# Design review: a minibinder against an Acidobacteriota periplasmic heavy metal sensor

The starting design was a 93-residue helical minibinder, modelled against a largely helical surface of the periplasmic heavy metal sensor from an Acidobacteriota bacterium. All structures and binding effects here were predicted by computation, with none measured experimentally.

Target sequence: MRWHAAALLGFLVFLASGPVDAANQNGQRHGWWLSDEVRAHVELTDDQSARLDRIYKRALPKLRDSMRRLNAEEHTLSQLVADMGVEEIDVTRQVDRVEAVRSELSKTRLLMVFRMYRVLEPDQRDALDQWRNRDSSSQHSDRRRSRQR

Starting design: MSEEEERLLELYRKFKKIYRKFIKSKGSPEYLEEAYEIRDDFLEAKKKVKKTNPEFVEEILENLYSDFTYYLADPGFDPDKLLEIYRIVFPPD

Modelled complex:
């Protein structure tokens, strides 16, 4: 684990230009703190957006490492459960390994989100929550269409 | 671009559409089924392109990783739902 593909791939993404970038043009592929629409709605300052981005980037290597390790440990557990010859203790030890990595991922994600929310003022947090509800097919629009029809 | 690279990019676009629907639906399971239906084709296309242009494959995988980590940073989305669809695209070696 001396190399982390995320760090090297991060460099490659900064340097890369071409068909993959074109395929991403209409998708939101940046964090909410960099989206022009969200920034305008929440009224993020440029300083707040930069601080949110730094918090995200600081957490990113551990998030990616934990995601990869969790996927591998869950796969190992799946293989053990499919093997009728394994001992129950081997299964429970593997469950412990899975849950340890899951806990690492959960803590890293929670602290990142917690630190991000502390950057925002309370009214900005409310505005972000409102934007997220609107983005899920606009609850008001869906209810109006349903009642009218 | 080679034919293999075009196929991989086509499957990447299909996955992105499925992923956006999955996110918008807050993790509805029918989009997991859709992702699973293209999974083997995607993995096969990835293997083929990795032989001749591994940097192209790494670029696609980096963009997919960023899509997942973006929504891990979204407090309104359930991380367990993200992990469900992540596993389909990134099976362990």
């Amino acid at each position: 684990m001396r190399w982390h593909a995320a760090a090297l791939l991060g460099f490659l993404v900064f340097l890369a230009s071409g068909p993959v970038d074109a395929a991403n043009q209409n998708g939101q592929r940046h964090g909410w703190w960099l989206s022009d629409e969200v920034r305008a709605h929440v009224e993020l300052t440029d300083d707040q957006s930069a601080r949110l981005d730094r918090i995200y980037k600081r957490a990113l290597p551990k998030l990616r490492d934990s995601m990869r390790r969790l996927n591998a440990e869950e796969h190992t557990l799946s293989q053990l459960v499919a093997d009728m010859g394994v001992e129950e203790i081997d299964v429970t030890r593997q469950v412990d390994r899975v849950e340890a990595v899951r806990s690492e991922l959960s803590k890293t994600r929670l602290l990142m989100v917690f630190r991000m929310y502390r950057v925002l003022e309370p009214d900005q947090r409310d505005a972000l929550d409102q934007w997220r509800n609107r983005d899920s097919s606009s609850q008001h629009s869906d209810r109006r269409r349903s009642r009218q029809r | 671009m080679s034919e293999e690279e075009e196929r991989l990019l086509e499957l990447y676009r299909k996955f992105k559409k499925i992923y956006r629907k999955f996110i918008k639906s807050k993790g509805s399971p029918e989009y997991l089924e859709e992702a699973y239906e293209i999974r083997d084709d995607f993995l096969e296309a990835k293997k083929k392109v990795k032989k001749t242009n591994p940097e192209f494959v790494e670029e696609i995988l980096e963009n997919l990783y960023s899509d997942f980590t973006y929504y891990l940073a979204d407090p309104g989305f359930d991380p367990d739902k993200l992990l469900e669809i992540y596993r389909i695209v990134f099976p362990p070696d």

Binder helices 1 and 3 met around target V20 and N24. Helix 3 continued past target R64 toward W33 and Y56, the following loop lay against target R109 and R132, and helix 4 faced target M67, N71 and E74. Each design was compared with the baseline, meaning the best binder up to that point.

## Y to D at position 70

Binder Y70, in helix 3, rested against target loop residues H30 and G31. With aspartate there, the design ranked lower and was set aside. D70 kept the H30 contact and hydrogen-bonded to target Y56 but lost G31, suggesting that polar bonds could not replace the ring's broad packing surface.

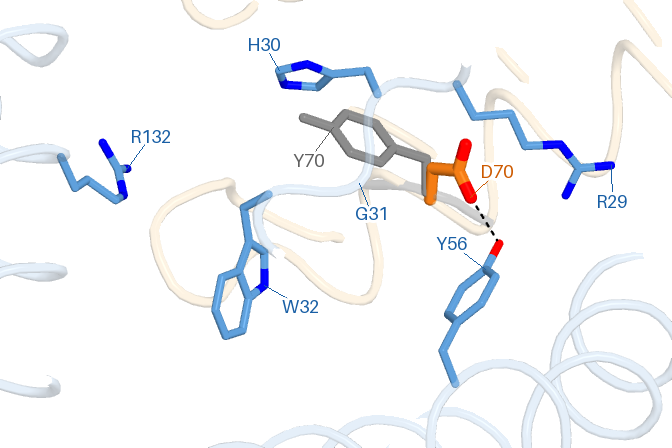
Y to D at position 70 near target H30, G31 and Y56, with the old side chain gray, the new one orange and target residues blue. These views use one predicted model apiece and draw its polar contacts as dashes; the discussion ignores those that don't recur across predictions.

## D to P at position 74

In the binder loop, D74 made a backbone hydrogen bond to target R109 and a salt bridge with target R132. Proline was predicted to weaken binding greatly. No reliable pose emerged, but removing the charge and constraining the backbone were both plausible causes.

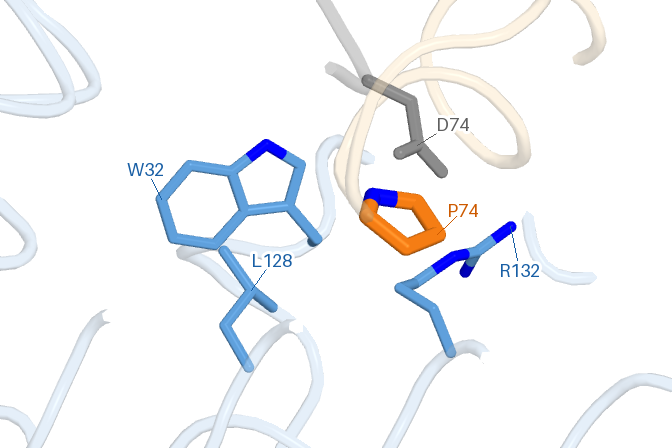
D to P at position 74, laid onto the earlier pose beside target W32, L128 and R132.

## A to F at position 73

Binder A73 sat among target W33, Y56, M112 and M116, with a backbone hydrogen bond to W32. Phenylalanine gave a far poorer predicted binder that could not be placed with confidence. The ring probably needed more room than this hydrophobic pocket offered.

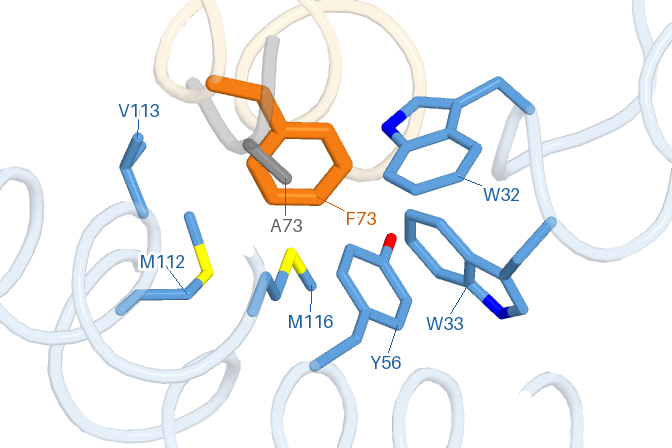
A to F at position 73 among target W33, Y56, M112 and M116.

## K to E at position 24

Binder K24, in helix 1, only grazed target S136. Reversing its charge left predicted affinity about the same, and lysine stayed. E24 had no stable target contact, as might be expected of a peripheral position.

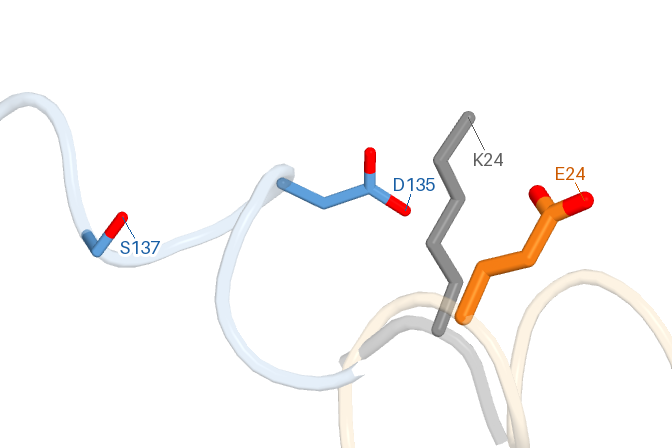
K to E at position 24, with target D135 and S137.

## E to K at position 58 and A to E at position 73

Binder E58 had no persistent target contact, whereas A73 occupied the pocket by target W33 and M112. The double mutant ranked far lower and had no dependable pose. Burying a larger, charged residue at 73 was the likelier cause, although neither mutation was tested alone.

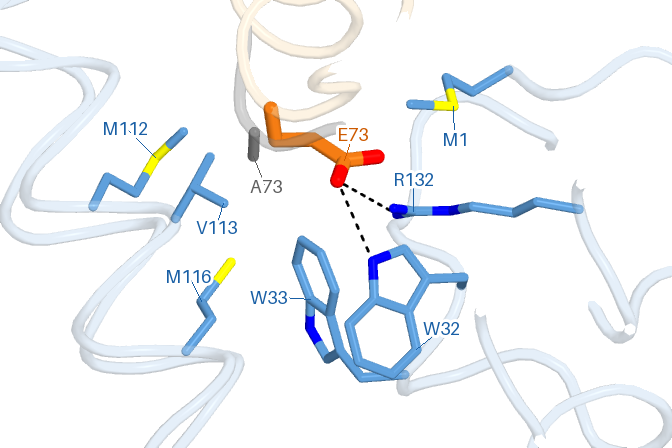
A to E at position 73, with target W32, W33, M112 and M116.

## M to Q at position 1

The binder's M1 lay against target P19. With glutamine, the design ranked about level with the baseline and was not adopted. Q1 still touched P19, so that contact apparently did not require methionine.

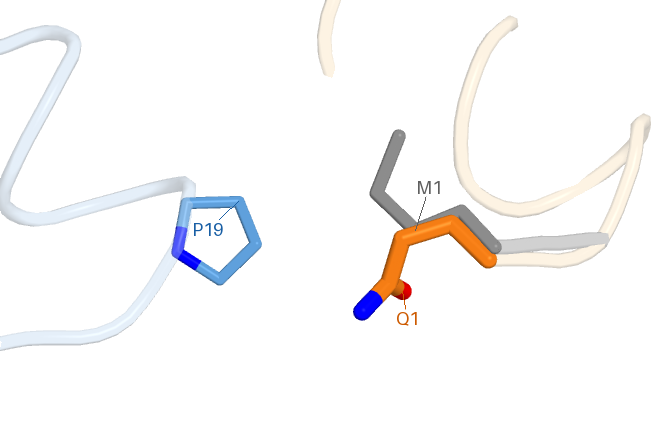
M to Q at position 1 beside target P19, with the old binder laid onto the new pose.

## D to E at position 74 and P to E at position 75

Binder D74 engaged target R109 and R132, while P75 leaned on target V113 and Y117. Predicted affinity hardly moved with two glutamates, and the starting design remained the baseline.

Binder E74 preserved both of aspartate's interactions. E75 hydrogen-bonded to target Y117 and paired with R132, but approached the like-charged target D129, while binder F77 and P79 lost their contacts with R109. Gains and losses may have cancelled.

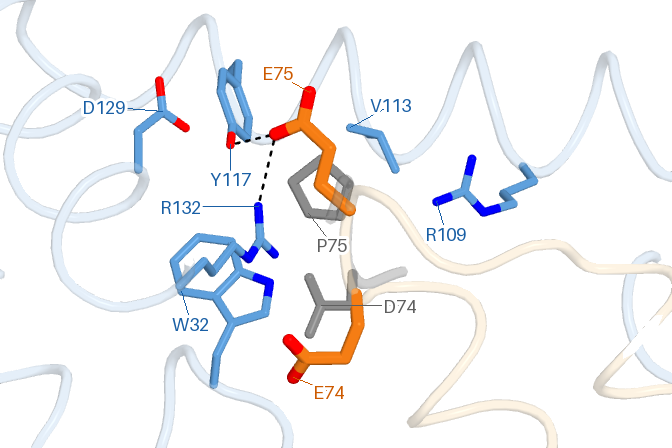
D to E at position 74 and P to E at position 75, with target R109, Y117, D129 and R132.

## P to E at position 79

Binder P79, in helix 4, touched target R109. Glutamate was predicted to strengthen binding, and this design became the baseline. E79 formed a salt bridge with R109, hydrogen-bonded to target S106 and reached target L105. The gain likely came from giving the arginine a charged partner while keeping the packing against it.

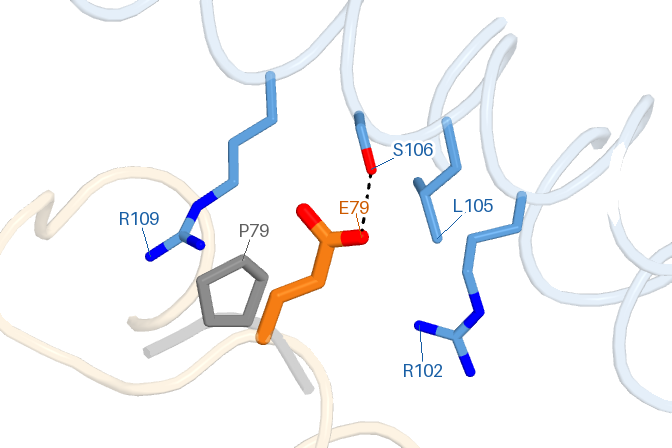
P to E at position 79, with target L105, S106 and R109.

## K to S at position 16

In this baseline, binder K16 made only marginal contact with target N24. Serine had no clear effect on the ranking and was not kept. S16 had no lasting target contact, suggesting that the lysine had contributed little.

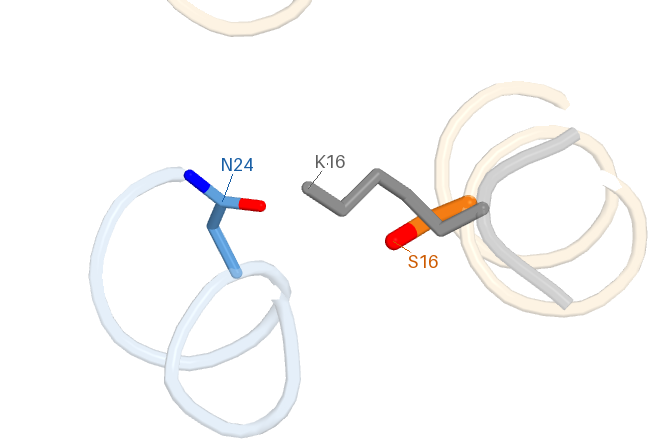
K to S at position 16 beside target N24.

## Y to M at position 65 and D to E at position 93

Binder Y65 lay against target R64, and the terminal D93 had no steady partner. Predicted affinity increased, so both mutations joined E79 in the baseline.

M65 still lay against R64, and E93 remained unengaged. Binder P92 gained a contact with target N71, while binder R87 lost one and E79 lost target L105. Flexible methionine may have fitted the arginine better, but the contacts did not explain the gain or show which mutation caused it.

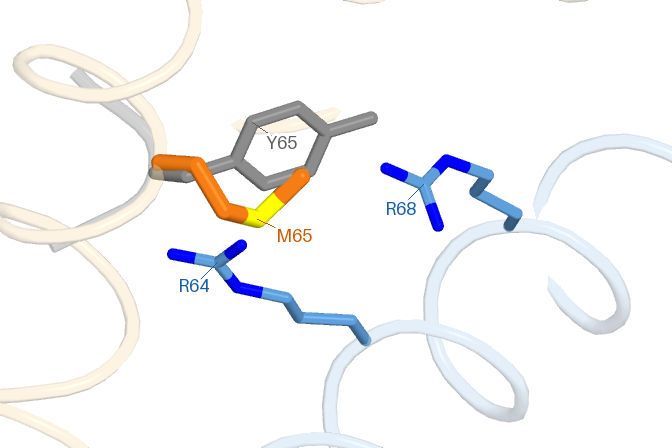
Y to M at position 65, with target R64 and R68.

## N to A at position 63

Binder N63 hydrogen-bonded to target N24. The alanine design was a comparable predicted binder, leaving the baseline in place. A63 merely brushed target V20, so the lost hydrogen bond appeared dispensable.

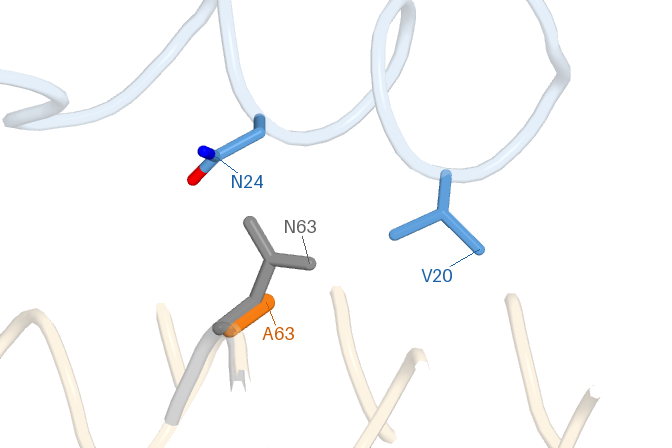
N to A at position 63, with target V20 and N24.

## E to D at position 79 and L to Y at position 83

Binder E79 bonded to target S106 and R109, and L83 nestled against target M67, L70 and L105. Together the mutations were predicted to weaken binding, and neither was retained.

D79 touched R109 but lost the salt bridge and hydrogen bond. Y83 kept L70 and hydrogen-bonded to target E74 and the N71 backbone, but left M67 and L105. A shorter acid, reduced hydrophobic packing, or both could have been responsible.

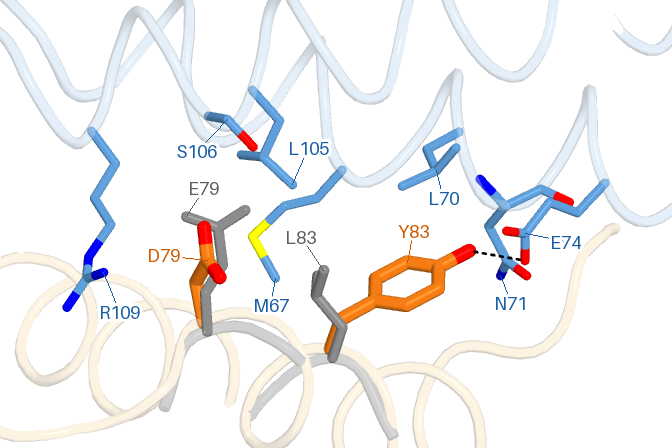
E to D at position 79 and L to Y at position 83, with target M67, L70, E74, S106 and R109.

## K to S at position 16, with M65 and E93 present

In the current baseline, binder K16 made a hydrogen bond to target N24. Serine again left predicted affinity essentially unchanged, and lysine stayed. S16 made no consistent target contact, which, like the result at position 63, suggested that this single bond to N24 mattered little.

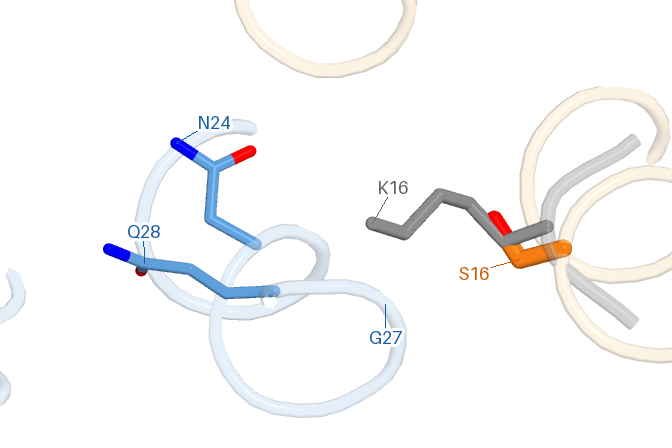
K to S at position 16, with target N24, G27 and Q28.

## M to I at position 65 and P to Y at position 75

Binder M65 contacted target R64, and P75 contacted target V113, Y117 and R132. This pair ranked alongside the baseline and was not carried forward. I65 kept R64, while Y75 settled against target L110 and V113. Both sites seemed tolerant, though opposing effects could not be excluded.

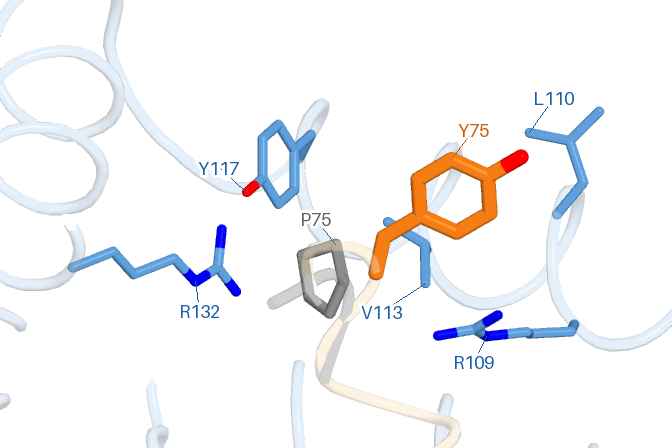
P to Y at position 75, with target L110, V113, Y117 and R132.

## E to Y at position 59 and E to W at position 79

Binder E59 touched target V20 near the like-charged D21, while E79 bonded to target S106 and R109. With both acids replaced by aromatics, predicted affinity decreased and the baseline stood.

The pose shifted, Y59 met target F14, and binder M1, Y12 and F56 lost their packing against target P19, A23 and V20, respectively. W79 covered target L105, S106 and R109 without the polar bonds. Losing those bonds plausibly hurt, but the two mutations' effects could not be separated.

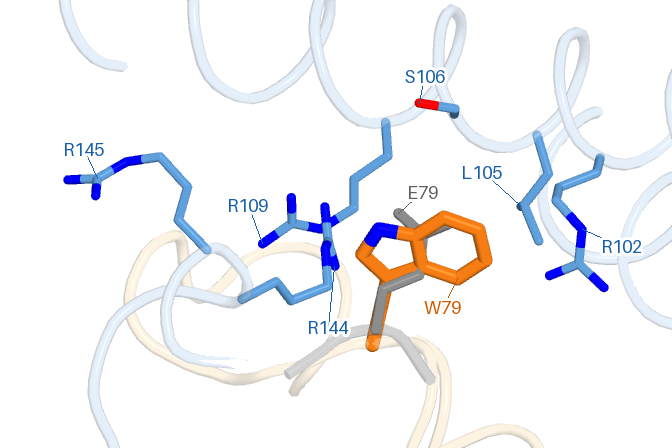
E to W at position 79, with target L105, S106 and R109.

## R to K at position 87

Binder R87, in helix 4, formed a salt bridge with target E74. Lysine produced a better predicted binder and entered the baseline. K87 kept the bridge and packed against target N71, which binder Y86 no longer did. The slimmer cation may have fitted more easily beside N71.

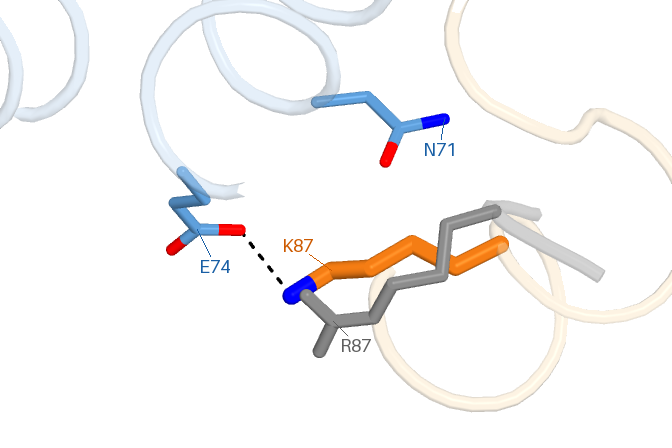
R to K at position 87, with target N71 and E74.

## D to M at position 78

Binder loop residue D78 made only glancing contact with target R109. Predicted affinity fell sharply with methionine, which was rejected. The binder took a different pose, and M78 found no regular target partner. Direct contacts did not explain so large a loss. Aspartate just before a helix often caps it, so D78 may have stabilized the start of helix 4.

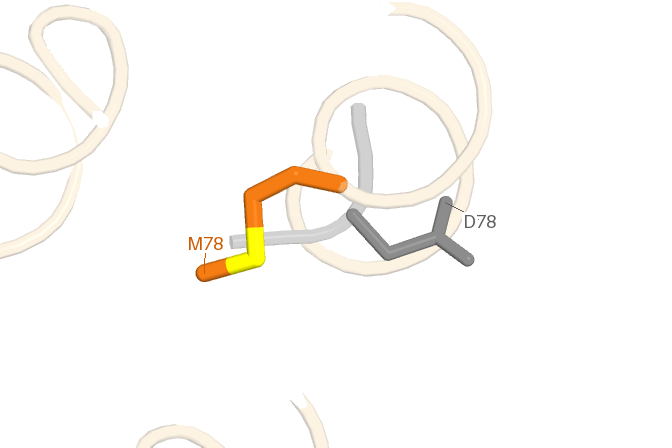
D to M at position 78, with no target residue near enough to be drawn.

## The final design and what the target wants

The best design carried four mutations: Y to M at position 65, P to E at position 79, R to K at position 87 and D to E at position 93. It ranked far higher than the start, and its interface was predicted with confidence.

Final design: MSEEEERLLELYRKFKKIYRKFIKSKGSPEYLEEAYEIRDDFLEAKKKVKKTNPEFVEEILENLMSDFTYYLADPGFDEDKLLEIYKIVFPPE

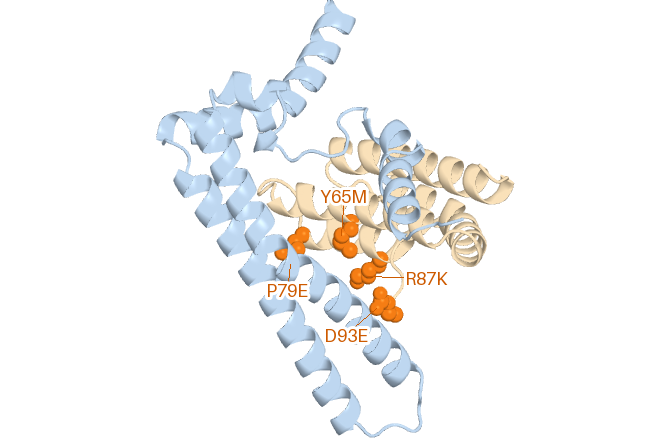
The final complex, with the target pale blue, the binder pale orange and side chains that differ from the start as orange spheres.

The predictions favored a small residue at binder position 73, in the pocket formed by target W33, Y56 and M112, and tyrosine at 70 against the target loop. They also favored complementary charges: an acid at binder 74 for target R132, glutamate at 79 for target S106 and R109, and lysine at 87 for target E74. An aliphatic side chain at 65 and leucine at 83 suited the surface around target R64 and M67, though that evidence came from paired mutations. Binder L9, F56 and I60 covered target V20 but were never varied.

Binder positions 1, 16, 24 and 63 tolerated the mutations tried, as 75 appeared to. The predictions argued against bulk, and probably charge, at 73, aspartate at 70, proline at 74 and, less directly, giving up the polar bonds at 79. They also favored keeping binder D78 over methionine, despite how little it touched the target.